# Designing a minibinder against an OB-fold domain

The target was an OB-fold nucleic acid binding domain-containing protein from Gammaproteobacteria.

Target sequence: MASSVLSVSSLNQLAKQTLEASLSGIAVAGEIRSLTRAASGHVYFTLKDTQAEVRCALFRAAALRVKADFANGDAVIVRGSVSLYTPRGDYQLIVSGVELAGDGQRKNCSTRGCSMRHASDRSRPCHAGLA

Starting binder sequence: GSEREYNMLEIELMNLLMEVADNAKSVREFRRQGRREVRRRFSSKLSAEQMSDFEDVVKDQGIIKASEFRRRQ

The predicted pose of the binder on its target:
Amino acid sequence: MASSVLSVSSLNQLAKQTLEASLSGIAVAGEIRSLTRAASGHVYFTLKDTQAEVRCALFRAAALRVKADFANGDAVIVRGSVSLYTPRGDYQLIVSGVELAGDGQRKNCSTRGCSMRHASDRSRPCHAGLA
Amino acid sequence: GSEREYNMLEIELMNLLMEVADNAKSVREFRRQGRREVRRRFSSKLSAEQMSDFEDVVKDQGIIKASEFRRRQ
Repeated sequence: MASSVLSVSSLNQLAKQTLEASLSGIAVAGEIRSLTRAASGHVYFTLKDTQAEVRCALFRAAALRVKADFANGDAVIVRGSVSLYTPRGDYQLIVSGVELAGDGQRKNCSTRGCSMRHASDRSRPCHAGLA
Repeated sequence: GSEREYNMLEIELMNLLMEVADNAKSVREFRRQGRREVRRRFSSKLSAEQMSDFEDVVKDQGIIKASEFRRRQ
């Protein structure tokens, strides 16, 4: 029904182009997990929430411009663009910026304070990585 | 220098390395193929410092993906 019959390769390339264009320059909120700061200056981590996760790469050039001192467990807003490998459906977020989402909350949300409220609170608080 | 152009090259690098990872059987093979492809595709587009950064990404990604290669063997 489309104007022409696509090859599998053409379908994959079209999907890649469409998705990468739509997911360029986006902001994503989540919690840092599996942070690795390579000796090269490149930084790799997973950004997660309660339902999903995405692997992130923050290369040295951009890492030098990031002022936030982020670590595992921090709630952040990550800005970047998706890099998609269509044959396996793999993708990563190529990060251009990182901001702490709950900096004052993180400081006040020490393990004891934030965790205790989480245990009796009506919602999944900052512990759930959404802050 | 254009940050937008460089950011696009970073995206292209990760696309390339995911492709190399799909075809490599080991960390050593990934790093060798990745370094070759990075030099081939980016040498005319990057400064020497930027090329060194890209080659370091290949090295890092080989280590990060090591468990994936063992599962394929």

Every structure and outcome described here reflects a computational prediction of the interface, and none was measured in a laboratory.

## Around the target's Tyr85 and Asp90

The first mutant combined E19G and K65R. In the binder, Glu19 on helix 1 had packed against the target's Tyr85, while Lys65 on helix 3 had sat near the like-charged target Arg55. Under these mutations, predicted affinity rose sharply, and the mutant became the parent sequence. Gly19 only grazed Tyr85. The binder's Arg65 remained near Arg55 but formed a salt bridge with the target's Asp90 and a hydrogen bond to Gln92, and binder Met14 and Met18 made additional packing contacts. Arginine's broad guanidinium group may have reached partners that lysine missed, although neither mutation was tested alone.

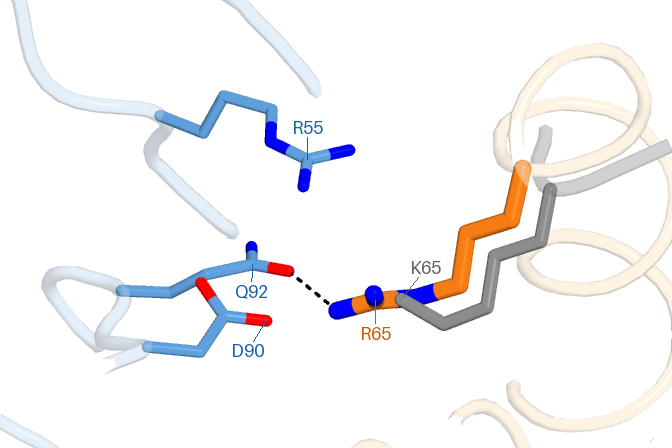
K65R is shown with target Arg55, Asp90 and Gln92, with the old side chain in gray, the new one in orange and the target's residues in blue. Each close-up shows one of several predicted models, with close polar atoms joined by dashes; a bond that most other predictions lack is treated as absent in the text.

Next came E3A with M18Y, both on helix 1. Glu3 had formed a salt bridge with the target's own Arg65, and Met18 had lain against target Ser83, Leu84, Tyr85, Asp90 and Tyr91. This mutant was predicted to underperform the parent sequence by a wide margin. No reliable bound arrangement emerged. The lost charge, the bulky ring or both could have been responsible.

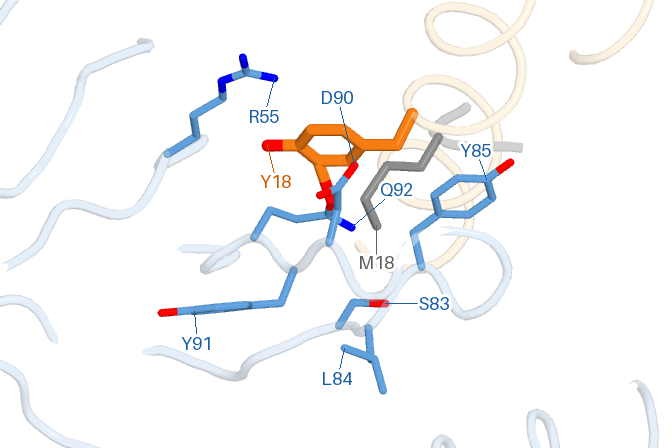
M18Y is shown with target Arg55, Ser83, Leu84, Tyr85, Asp90, Tyr91 and Gln92.

Another mutant paired M14F with M18Q. Binder Met14 had packed against the target's Phe59, Ser83, Gln92 and Ile94, one helical turn from Met18 and its patch around Tyr85. As far as predicted binding went, the pair was highly detrimental, and the complex could not be modelled with confidence. Methionine is flexible and nonpolar, so a rigid ring at one position or a polar amide at the other may have fitted poorly.

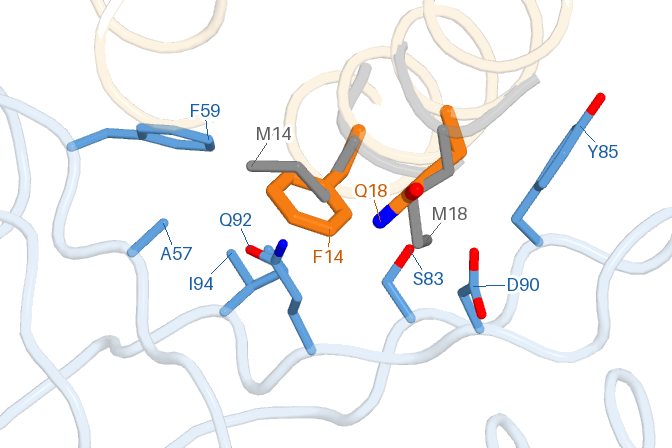
M14F and M18Q are shown with target Ala57, Phe59, Ser83, Tyr85, Asp90, Gln92 and Ile94.

## The Phe59 face and the Arg88 edge

E10W and R65L were made together. Glu10 on helix 1 had rested on the target's Phe59, and binder Arg65 had bonded with target Asp90 and Gln92. Once both mutations were made, the binder was expected to grip far more loosely than the parent sequence, and its placement became uncertain. Leucine could not reproduce arginine's polar bonds, but that effect could not be separated from the effect of tryptophan.

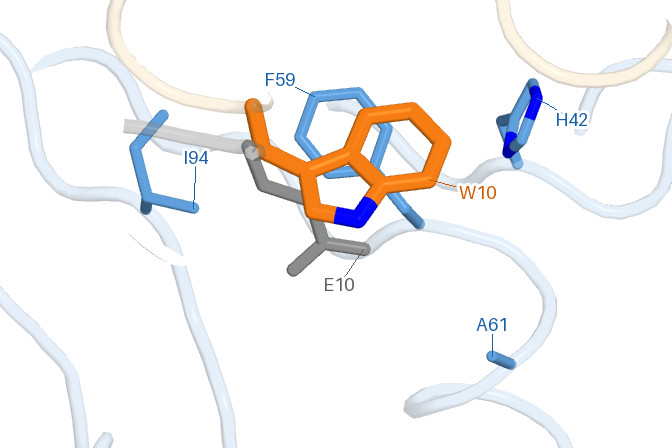
E10W is shown with target His42, Phe59, Ala61 and Ile94.

D22L changed a residue farther along helix 1. Asp22 had packed against the target's Tyr85 and Arg88, forming a hydrogen bond with the former and a salt bridge with the latter. Under D22L, computed affinity fell steeply. Leucine still touched both residues but made neither polar bond, and binder Leu13 lost contact with target Phe59. Packing alone apparently could not replace the carboxylate.

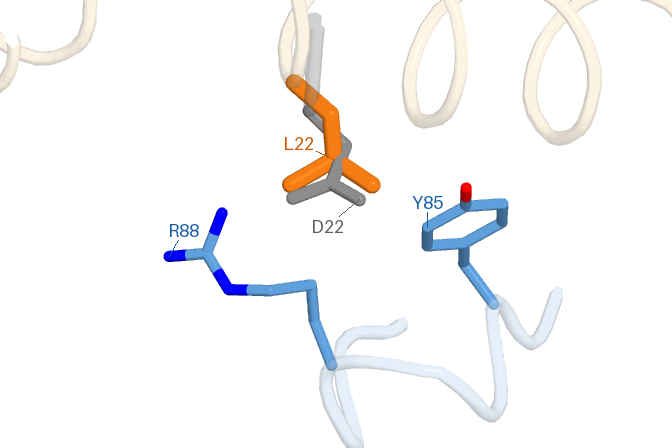
D22L is shown with target Tyr85 and Arg88.

V57Q altered helix 3, where Val57 had packed against the target's His42 and Phe59. In the prediction, this mutant fell far short of the parent sequence, with no dependable docking geometry. A longer, polar side chain was probably hard to accommodate against those rings.

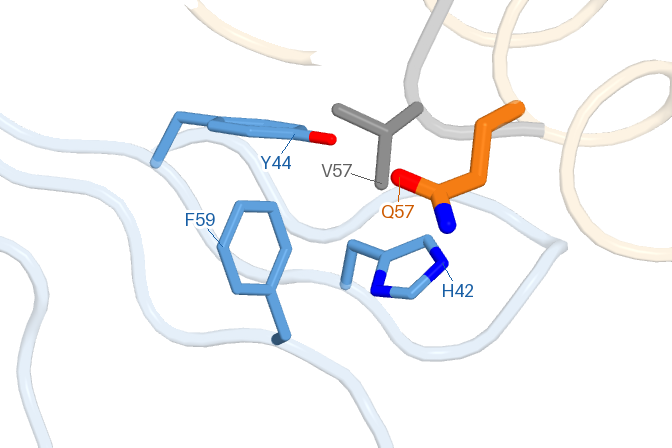
V57Q is shown with target His42, Tyr44 and Phe59.

E10L replaced only the binder glutamate that lay on target Phe59. For modelled binding, the mutation was strongly detrimental, and no convincing complex was found. Leucine would ordinarily seem a good neighbor for an aromatic ring, so the packing contact did not explain the result.

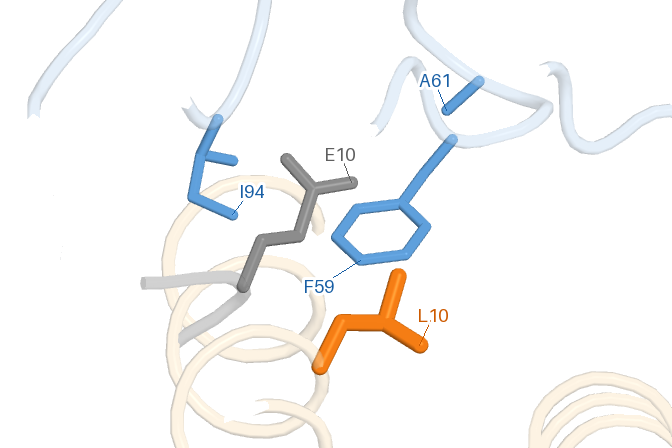
E10L is shown with target Phe59, Ala61 and Ile94.

N7M changed a helix 1 asparagine that had made no consistent contact with the target. With methionine in place, the binder was predicted to grip more tightly, and this mutant became the parent sequence. Met7 packed against the target's Ile94 and Ser96, although binder Leu13 came away from Phe59. The longer, nonpolar side chain probably extended the interface onto strand surface that asparagine had left unused.

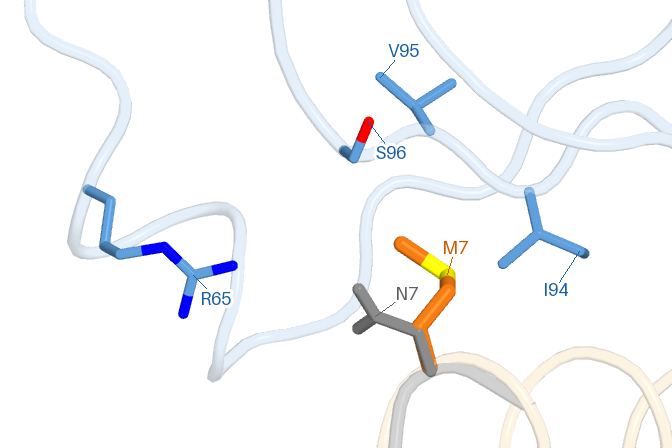
N7M is shown with target Arg65, Ile94, Val95 and Ser96.

E10Q exchanged the carboxylate of binder Glu10, still resting on target Phe59, for an amide of similar size. Under E10Q, predicted affinity dropped greatly. Gln10 kept the Phe59 contact and binder Leu13 regained its own, but Met14 and Asn15 lost interactions with target Ser83, and Met18 lost its packing on Leu84. Together with E10L, this suggested that the negative charge mattered, though no specific partner accounted for it.

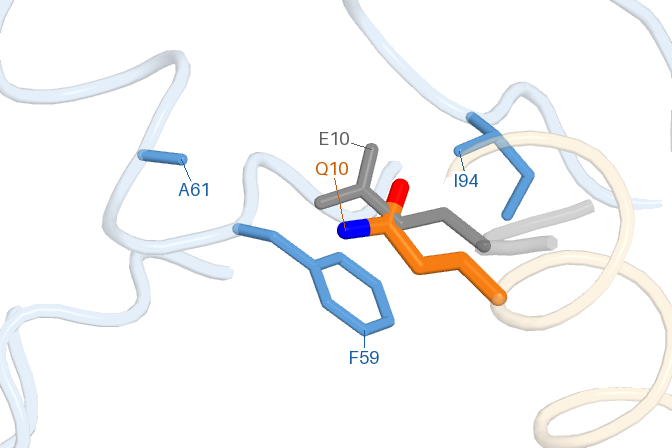
E10Q is shown with target Phe59, Ala61 and Ile94.

V57A shortened the helix 3 valine that touched target His42 and Phe59. This mutant was predicted to outperform the parent sequence and took its place. Ala57 gave up His42 but kept Phe59, and binder Leu13 packed on Phe59 again. Considered alongside V57Q, the result pointed to a tight space in which a small, nonpolar side chain let the helices settle better.

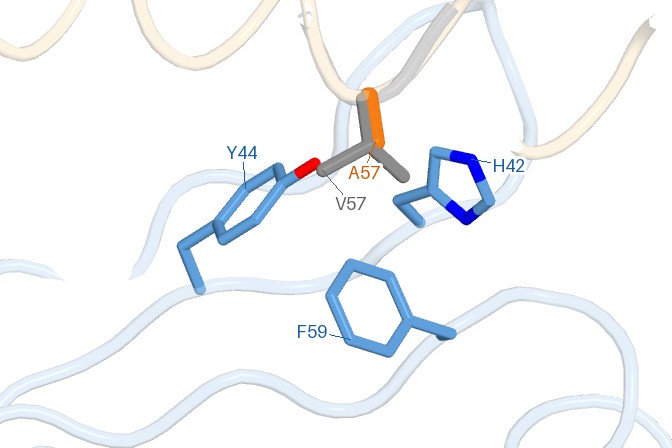
V57A is shown with target His42, Tyr44 and Phe59.

## The Ser83 strand and Arg60

I11M concerned a helix 1 isoleucine that had packed against target Ser81, Ser83 and Ile94 and shared a backbone hydrogen bond with Ser83. As far as computed binding went, the mutation was detrimental. Met11 preserved those contacts, but binder Met14, Asn15 and Met18 each lost an interaction with Ser83. Isoleucine's compact, branched shape may have held the helix in a better position along the strand.

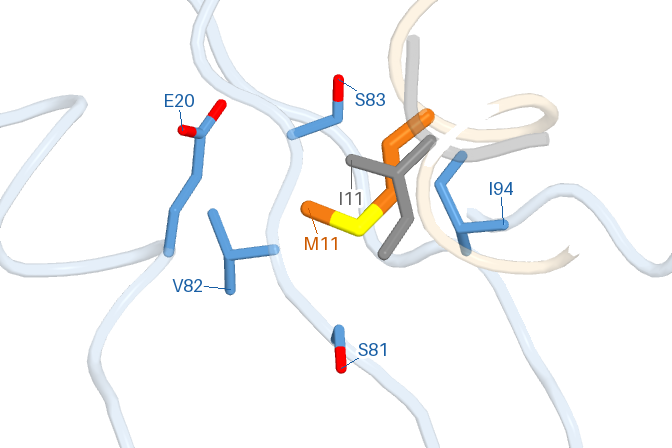
I11M is shown with target Glu20, Ser81, Val82, Ser83 and Ile94.

E49W replaced a helix 3 glutamate that had formed a salt bridge with the target's Arg60. Once it was made, the expected grip was looser than that of the parent sequence. Trp49 found no lasting contact with the target, so the mutation seemed to remove a charge pair and supply nothing in return.

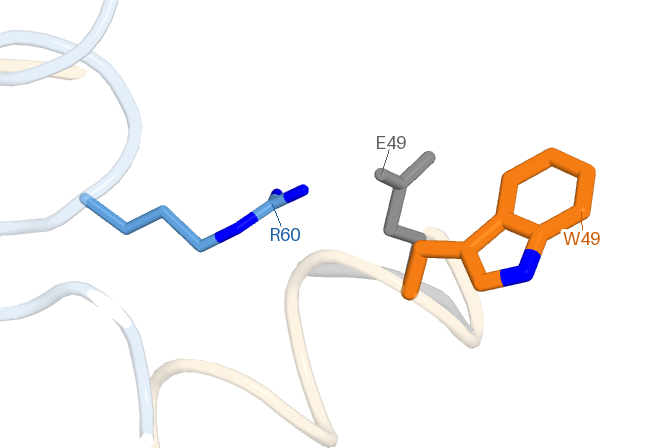
E49W is shown with target Arg60.

I11D put a charge in place of the binder isoleucine that covered target Ser81, Ser83 and Ile94. Under I11D, modelled affinity went down markedly. Asp11 formed a salt bridge with target Lys16 and a hydrogen bond to Ser83, but it sat near the like-charged Glu20 and no longer packed on Ser81 or Ile94. Elsewhere, binder Met18 gained a contact with Gln92, while Glu3 lost its salt bridge, Tyr6 left target Ala61 and Met14 left Ser83. The new polar bonds apparently did not repay the lost packing and nearby repulsion.

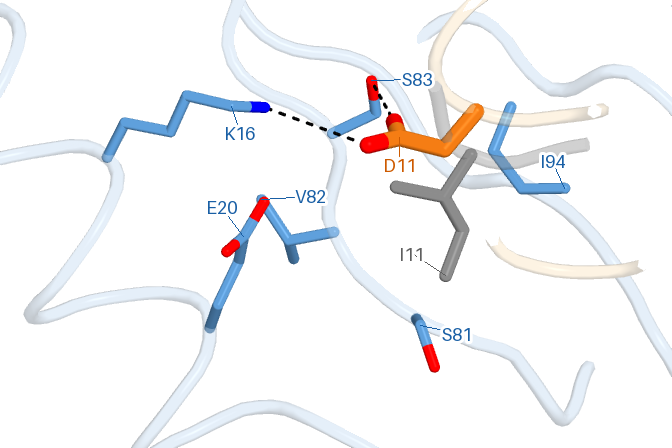
I11D is shown with target Lys16, Glu20, Ser81, Val82, Ser83 and Ile94.

## Helix 1 against Tyr85 and its neighbors

D22K reversed the charge of the binder aspartate that had bonded with target Tyr85 and Arg88. The mutant was predicted to trail the parent sequence by a long way. Lys22 packed on both residues and formed a salt bridge with target Asp90, but the original polar bonds were gone. As with D22L, the likely cause was the missing carboxylate, and a different salt bridge did not compensate.

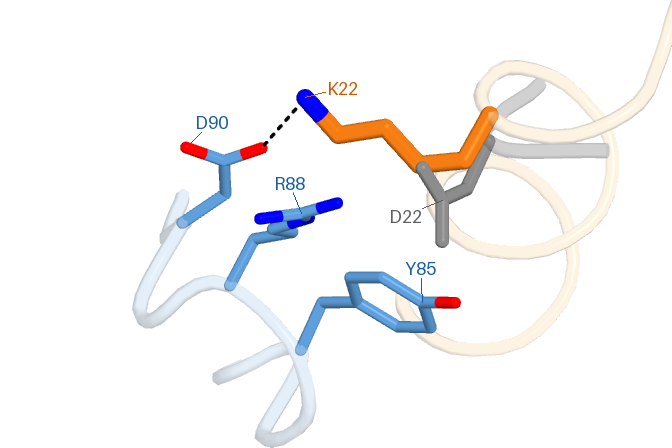
D22K is shown with target Tyr85, Arg88 and Asp90.

E3Q was combined with M18L. Binder Glu3 had packed and paired with the target's Arg65, and Met18 had spanned target Ser83, Leu84, Tyr85, Asp90 and Tyr91. For predicted binding, the combination was unfavorable. Gln3 scarcely reached the arginine, and Leu18 retained only Tyr85 and Asp90. Either the neutralized charge or leucine's shorter reach could have contributed.

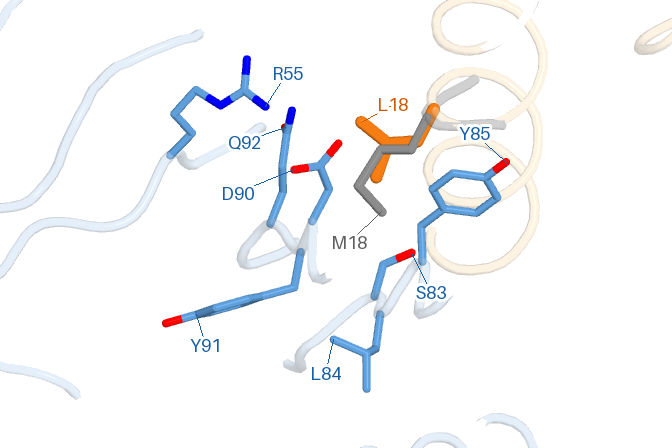
M18L is shown with target Arg55, Ser83, Leu84, Tyr85, Asp90, Tyr91 and Gln92.

M18H changed only the binder methionine spread across that same patch. Once the mutation was made, the binder was expected to hold the target much more weakly than the parent sequence did. His18 packed on target Tyr85 and formed a hydrogen bond with Gln92, but it lost the rest of the patch, and binder Glu3 lost its salt bridge. As the other substitutions here also suggested, this uneven surface probably suited a long, flexible, nonpolar chain.

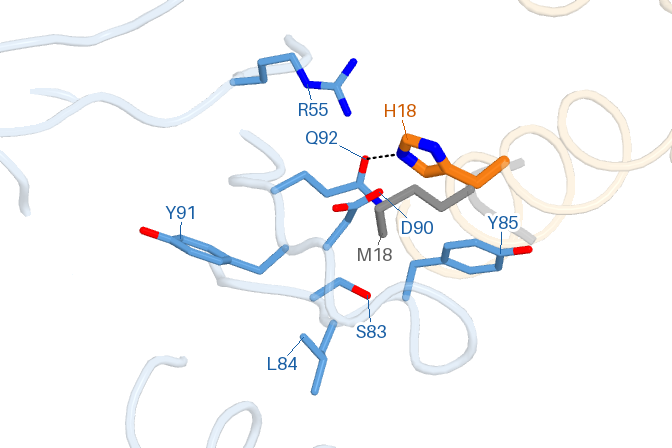
M18H is shown with target Arg55, Ser83, Leu84, Tyr85, Asp90, Tyr91 and Gln92.

## The interface as a whole

The best design carried N7M, E19G, V57A and K65R. It was predicted to bind far better than the starting sequence, and its interface was modelled with confidence.

Final binder sequence: GSEREYMMLEIELMNLLMGVADNAKSVREFRRQGRREVRRRFSSKLSAEQMSDFEDAVKDQGIIRASEFRRRQ

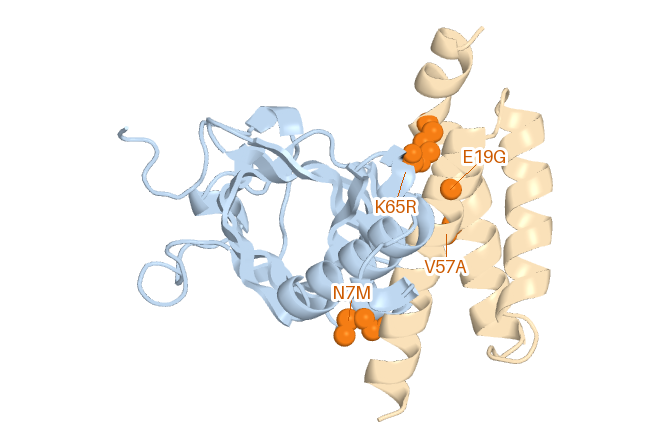
The final complex is shown with the target in pale blue, the binder in pale orange and the side chains that differ from the start as orange spheres.

The predictions favored a nonpolar ridge on binder helix 1, laid along the target's strands around Ser83, Tyr85 and Ile94. Methionine suited positions 7 and 18, and branched isoleucine suited position 11. Met14 belonged to this ridge too, although it was never changed alone. On helix 3, position 57 did best with a small alanine against target Phe59.

Around that core, the predictions favored acidic binder residues: Asp22 facing target Tyr85 and Arg88, Glu49 facing Arg60, and Glu10 on Phe59, where the reason remained unclear. Glu3, paired with the target's Arg65, was altered only in double mutants, so its contribution was less certain. Gly19 and the binder's Arg65 were favored as a pair, and in the final model that arginine kept its hydrogen bond to target Gln92 but not its salt bridge with Asp90.

The predictions argued against removing those carboxylates, placing a charge at position 11, putting a ring at position 18 or introducing a long polar side chain at position 57. A new hydrogen bond or salt bridge did not improve predicted binding when it displaced well-fitted packing or a better-placed charge pair.